# Ranking nanobody variants against acylphosphatase

The target was acylphosphatase (acyP) from Lacticaseibacillus paracasei.

Target sequence: MVKLAKQIVVRGRVQGVGFRWATKMIADNLDISGTIENRSDGSVFIQAAGEPLNLAKFVAKVKAGPNPYANVSTYEEQPLEDVPNFRGFQVTG

Starting nanobody, numbered sequentially along the chain: QVQLVESGGGVVQPGRSLRLSCAASGFTFSEIDMGWYRQAPGKQRELVASISSSGGYTNYADSVKGRFTISRDNSKNTMYLQMNSLKPEDTAVYYCAKELYYGSTTYTDYWGQGTQVTVSS

The two are predicted to dock like this:
């Protein structure tokens, strides 16, 4: 199966609002592997890999805010050219 | 198993202060965003304040901004709410919460038992 991978940076009300764990629930339900972490500049950094349709659904849910407390004001992504061998979707920081 | 124990509530006069504590166990506290919620009689539970896992980012409800301060000490697995300039409208049961619960996962215990704060003239 073809997998795509992306790295994603989101900003807004995204730290201190349960963003990472809500995003992990979404990723697990969509069979998305990768990582998510808070950065010191207030942003959240995500690496996500999965089947193209599921990855698109994952991205849409992240952009919309994975829970009602989050507000994503900016969204940036870049493709990852090689698909890393992630073990599930993990909160790393 | 997750345990969250609130303390520090009481009955106080308007304009006074209280400091609430939430002692946490059963999970890696330093990795988890935390929040304080309150529920007044006849009202729905509402988010009062939240804090990132590192403590670097905080959010407040408009009704408490400038009066309440959330903090955490990851070395003691404890979250705090300093409540200054208390008003009768702040009367509620205050709950600490793991991961800022939002309703779709009813089986997981995200809440402590709560501590009563009563502000009366």
């Amino acid at each position: 199966m073809v997998k795509l991978a992306k790295q994603i940076v989101v900003r807004g009300r995204v730290q201190g609002v349960g963003f990472r764990w809500a995003t992990k629930m979404i990723a697990d339900n969509l069979d998305i592997s990768g990582t998510i972490e808070n950065r010191s500049d207030g942003s959240v950094f995500i690496q996500a890999a999965g089947e193209p349709l599921n990855l698109a659904k994952f991205v849409a849910k992240v952009k919309a805010g994975p829970n009602p407390y989050a507000n994503v004001s900016t969204y940036e992504e870049q493709p990852l050219e090689d698909v890393p061998n992630f073990r599930g979707f993990q909160v790393t920081g | 198993q997750v345990q969250l124990v609130e303390s520090g509530g009481g009955v106080v006069q308007p304009g006074r202060s209280l400091r609430l504590s939430c002692a946490a166990s059963g999970f890696t506290f330093s990795e988890i965003d935390m929040g304080w919620y309150r529920q007044a009689p006849g009202k729905q539970r509402e988010l009062v304040a939240s804090i990132s896992s590192s403590g670097g980012y905080t959010n407040y409800a408009d009704s408490v901004k400038g009066r309440f301060t959330i903090s955490r000490d990851n070395s003691k697995n404890t979250m705090y709410l300093q409540m200054n300039s208390l008003k009768p409208e702040d009367t509620a049961v205050y709950y600490c919460a793991k991961e800022l619960y939002y309703g779709s996962t009813t089986y997981t215990d995200y809440w402590g038992q709560g501590t009563q704060v009563t502000v009366s003239s």

All structures and binding effects described here were predicted by computation, and none was measured in an experiment.

Trial 1. The edit E99S replaced a glutamate in the binder's CDR3 that packed against W21, on a target helix. The variant was predicted to underperform the starting design by a wide margin. It could not be placed on the target with confidence, perhaps because serine lacked the reach or the charge this position needed. The starting design remained the current lead.

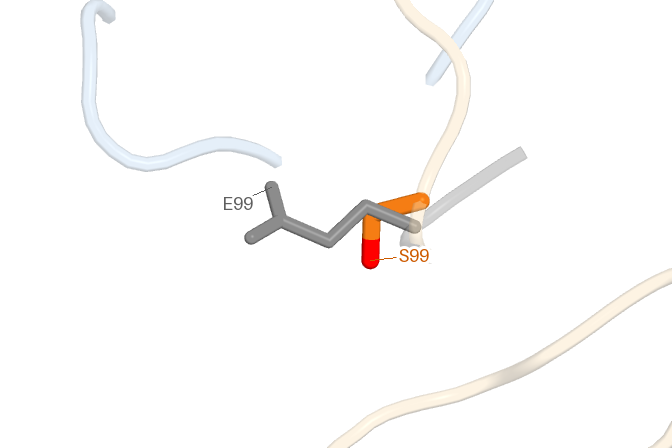
Close-up of E99S, with the old side chain gray and the new one orange; target residues, where drawn in these close-ups, are blue. Throughout, dashed lines are the polar contacts of just the one model drawn; a bond that most other predictions lack is treated as absent in the text.

Trial 2. E99D shortened the same glutamate beside target W21 by one carbon while keeping its charge. Predicted affinity for the target improved. D99 still packed against W21, although a hydrogen bond from the backbone of binder E31 to target R20 was lost. The shorter, less flexible acid may have fitted beside the indole ring at a lower cost. This variant became the current lead.

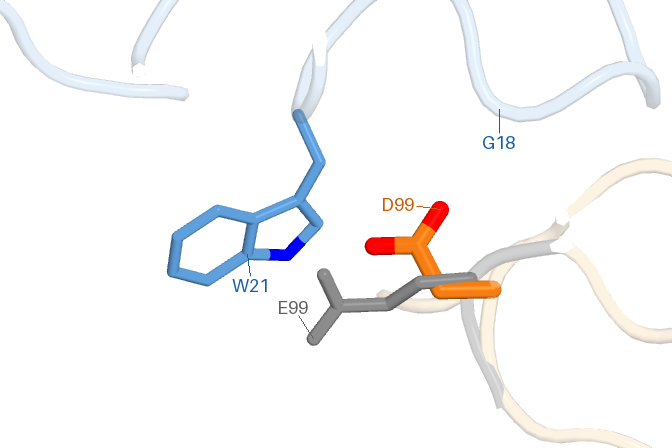
Close-up of E99D with target G18 and W21.

Trial 3. Y57N in CDR2 was paired with Y101W in CDR3. Binder Y57 had rested against target Q15 and G42 and hydrogen-bonded to the backbone of S40 and G42, whereas Y101 had no steady partner. The variant was expected to fall short of the current lead in binding. N57 kept only the Q15 contact, while W101 lay against target A22, M25, P66, N67 and P68. Binder S104 also met target Y69, and the backbone of binder E31 bonded to target W21. The added contacts may not have repaid the loss of the tyrosine's hold, but the edits were not tested separately. Neither was kept.

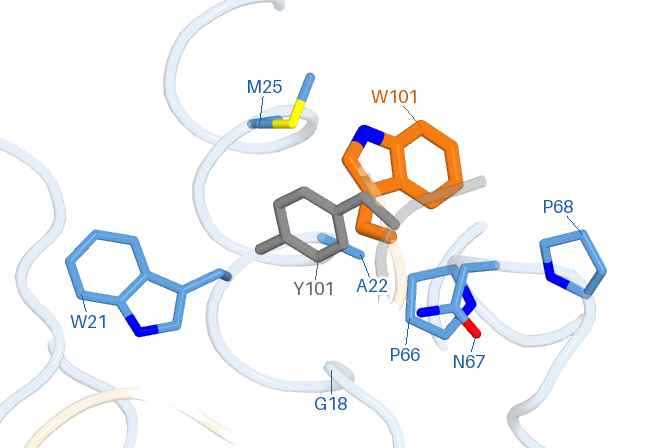
Close-up of Y101W with target residues including A22, M25, P66, N67 and P68.

Trial 4. L100D put an acid in place of the CDR3 leucine that packed against target V17 and Y69. Compared with the current lead, it produced far looser predicted binding, and no reliable complex emerged. A carboxylate is costly to strip of water, and it probably suited this nonpolar patch poorly. L100 was retained.

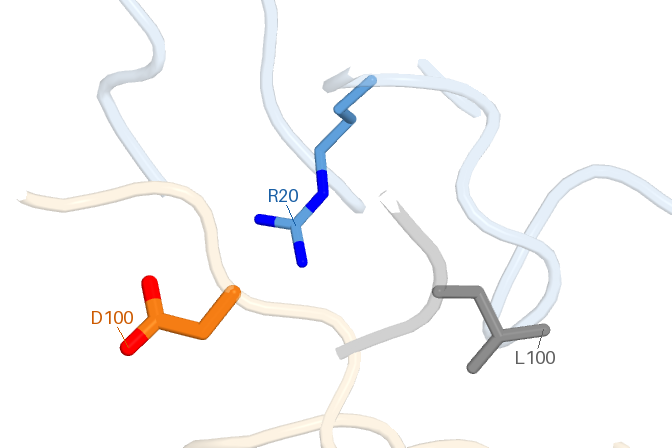
Close-up of L100D with target R20.

Trial 5. L100F enlarged that leucine beside target V17 and Y69, and Y101K replaced the neighbouring binder tyrosine, which made no lasting contact. Given these edits, the model expected greatly diminished binding and found no convincing placement for the nanobody. The phenyl ring may have crowded the leucine's site, or the lysine may have brought an unwelcome charge. This trial could not distinguish the two, and both edits were dropped.

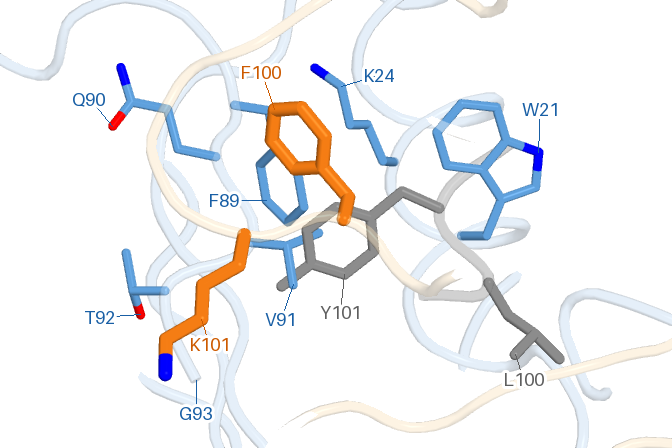
Close-up of L100F and Y101K with target W21, K24 and F89 through G93.

Trial 6. I32Y changed a CDR1 isoleucine that touched target W21, and Y101F removed the hydroxyl from the unengaged CDR3 tyrosine. Following these edits, predicted binding was enhanced. Y32 kept the W21 contact, the backbone of F101 hydrogen-bonded to target Y69, and the backbone of binder E31 bonded to W21. An aromatic ring at position 32 may have offered the tryptophan a broader surface, while F101 may have let its loop settle closer. Neither edit could be credited alone, and both entered the current lead.

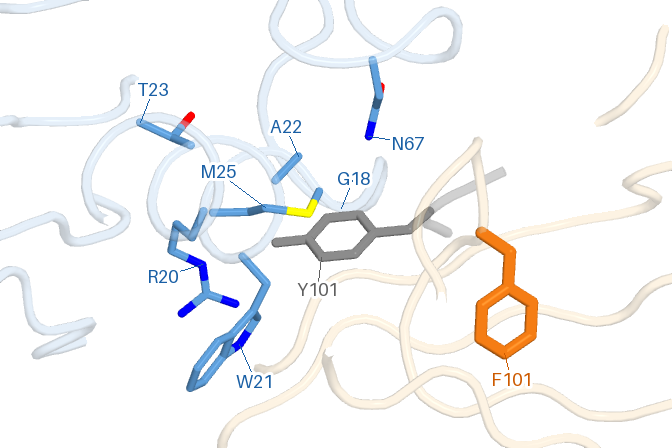
Close-up of Y101F with target residues including W21, A22, M25 and N67.

Trial 7. D99E lengthened the binder aspartate that lay against target W21. Computed affinity after this edit was sharply reduced, leaving no trustworthy structure to inspect. The result agreed with trial 2 in favoring the shorter acid. Because the starting design had accommodated E99, the size of the drop suggested that the extra carbon was harder to fit alongside binder Y32 and F101. D99 stayed.

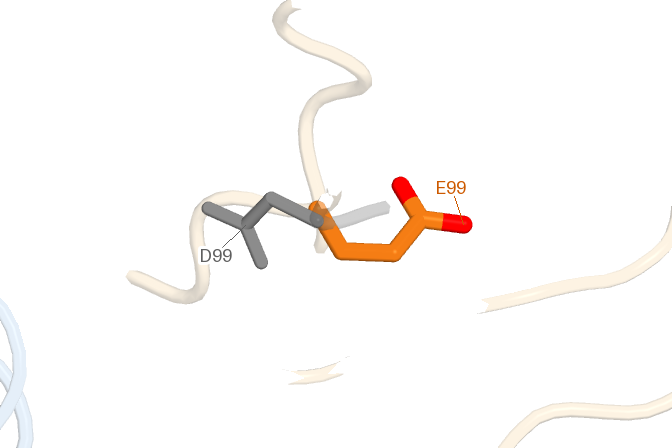
Close-up of D99E in the binder.

Trial 8. F101K replaced the binder phenylalanine whose backbone bonded to target Y69. The variant was expected to fall far short of the current lead in binding, and its position on the target was uncertain. Lysine has the same backbone groups, so that bond alone did not explain the result. A flexible, charged side chain may have unsettled the loop, which could also have contributed in trial 5. F101 was retained.

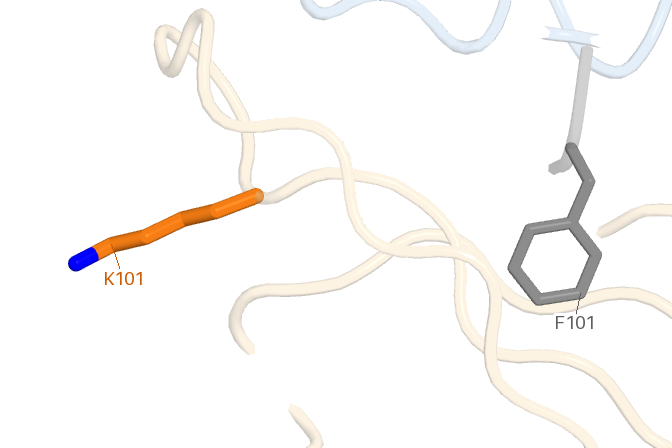
Close-up of F101K in the binder.

Trial 9. S53D introduced an acid at a CDR2 serine that hydrogen-bonded to target R20. Compared with the current lead, it produced roughly equivalent predicted binding. D53 formed a salt bridge with R20 and a hydrogen bond to target N38. Binder Y37 gained packing against target Y69, as did binder Y102 against target A22 and M25. However, binder D33 lost its bond to the target G16 backbone, and binder S52 lost contact with target Q15. The gains and losses apparently cancelled, and the current lead was unchanged.

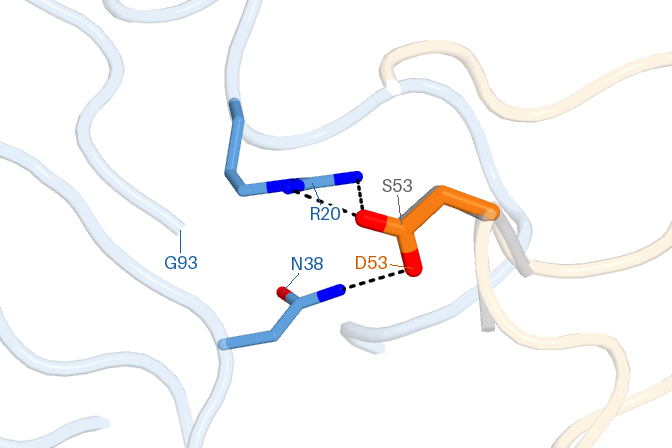
Close-up of S53D with target R20, N38 and G93.

Trial 10. D33S in CDR1 was combined with F101Y. Binder D33 had hydrogen-bonded to the backbone of target G16, V17 and G18, packed against both glycines and formed a salt bridge with R20. The F101 backbone had bonded to target Y69. Given these edits, the model expected much weaker binding and yielded no dependable complex. Earlier leads had tolerated Y101, so D33S was the likelier cause, although it was not isolated. A serine hydroxyl probably could not replace a carboxylate that engaged both a loop backbone and an arginine. Neither edit was carried forward.

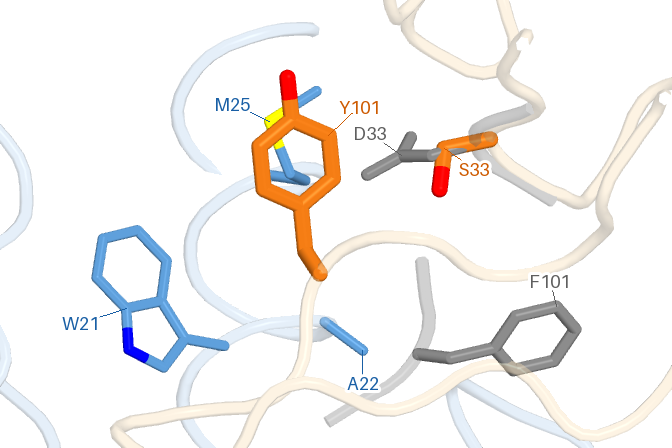
Close-up of D33S and F101Y with target W21, A22 and M25.

Trial 11. S52Q enlarged a CDR2 serine that touched target Q15, and F101R replaced the binder residue whose backbone bonded to target Y69. Following these edits, predicted binding was greatly reduced, and the contacts could not be read with confidence. Arginine may have repeated the problem seen with lysine at position 101, though glutamine could also have been too large for the space beside Q15. Both edits were discarded.

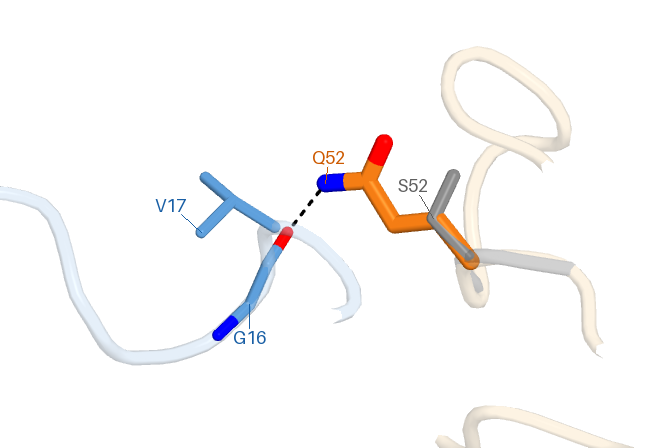
Close-up of S52Q with target G16 and V17.

Trial 12. E31R reversed the charge of a CDR1 residue whose backbone bonded to target W21, and S53D again replaced the serine bonded to target R20. The binder was predicted to outperform the current lead slightly. R31 hydrogen-bonded to the backbone of V91, on a target strand, while D53 again engaged R20 and N38. Since S53D alone had made little difference, the small gain plausibly came from the arginine's long reach, at least with D53 present. Both edits joined the current lead.

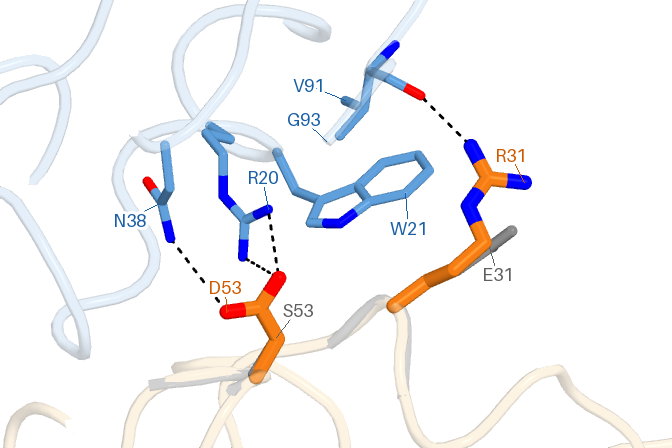
Close-up of E31R and S53D with target R20, W21, N38, V91 and G93.

Trial 13. R31E replaced the arginine bonded to the target V91 backbone, and D99I put a branched hydrocarbon in place of the aspartate beside target W21. Modelled affinity after these edits fell steeply, with no well-defined binding arrangement. The variant differed from that of trial 9 only by D99I, which pointed to isoleucine as the main cause. Position 99 seemed to need a short acid despite its aromatic neighbour. Neither edit was kept.

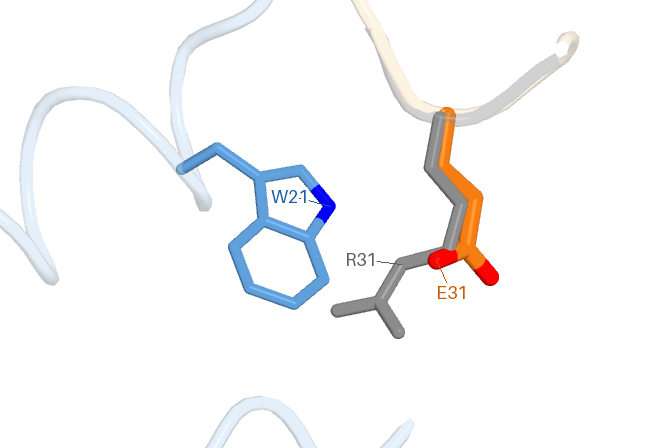
Close-up of R31E with target W21.

Trial 14. Y32F removed the hydroxyl from the CDR1 tyrosine that lay against target W21. The variant was expected to roughly equal the current lead in binding. F32 preserved the W21 contact, binder N59 gained a bond to the target Q15 backbone, and binder T105 met target M25. These additions brought no clear benefit, and the hydroxyl appeared dispensable for packing against the tryptophan. The current lead kept Y32.

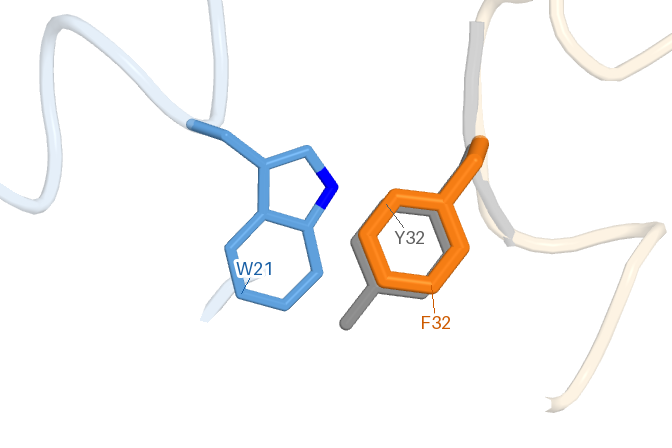
Close-up of Y32F with target W21.

The best design overall came from trial 12 and carried E31R, I32Y, S53D, E99D and Y101F. Its predicted binding ranked far above that of the starting design, and its interface was modelled with moderate confidence.

Final sequence: QVQLVESGGGVVQPGRSLRLSCAASGFTFSRYDMGWYRQAPGKQRELVASISDSGGYTNYADSVKGRFTISRDNSKNTMYLQMNSLKPEDTAVYYCAKDLFYGSTTYTDYWGQGTQVTVSS

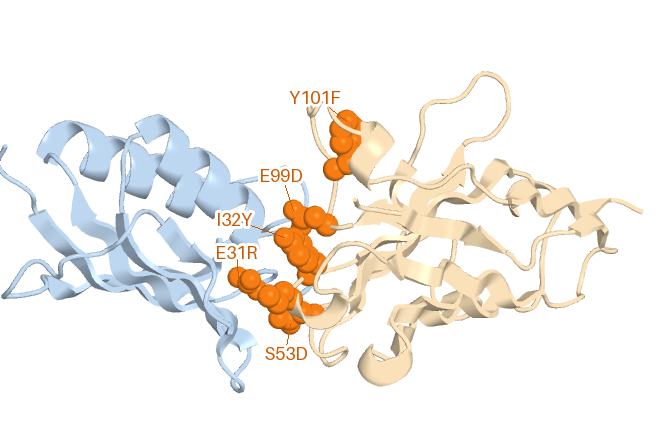
The whole final complex, with the target pale blue, the binder pale orange and the side chains that differ from the start as orange spheres.

The predictions favored a binder that met the target's G16 to G18 loop and R20 with short polar side chains. Binder D33 engaged both, S50 bonded to the G16 backbone, and either serine or aspartate served at position 53. Binder Y57 covered target Q15 and G42. Around target Y69, the favored design placed a nonpolar L100, supported by framework Y37 and L47, the backbone of F101, and Y102 against nearby target N67 and P68. Beside target W21, it placed a short acid at binder position 99 and an aromatic ring at 32, with arginine at 31 a modest extra.

The predictions argued most directly against serine, glutamate or isoleucine at binder position 99, aspartate at 100 and lysine at 101. Replacing D33 or Y57, enlarging S52 or L100, and placing arginine at 101 also looked unfavorable, though that evidence came only from paired edits. Extra contacts did not reliably improve predicted binding, so the favored approach was to preserve the short acids and the existing packing while adjusting the residues around them.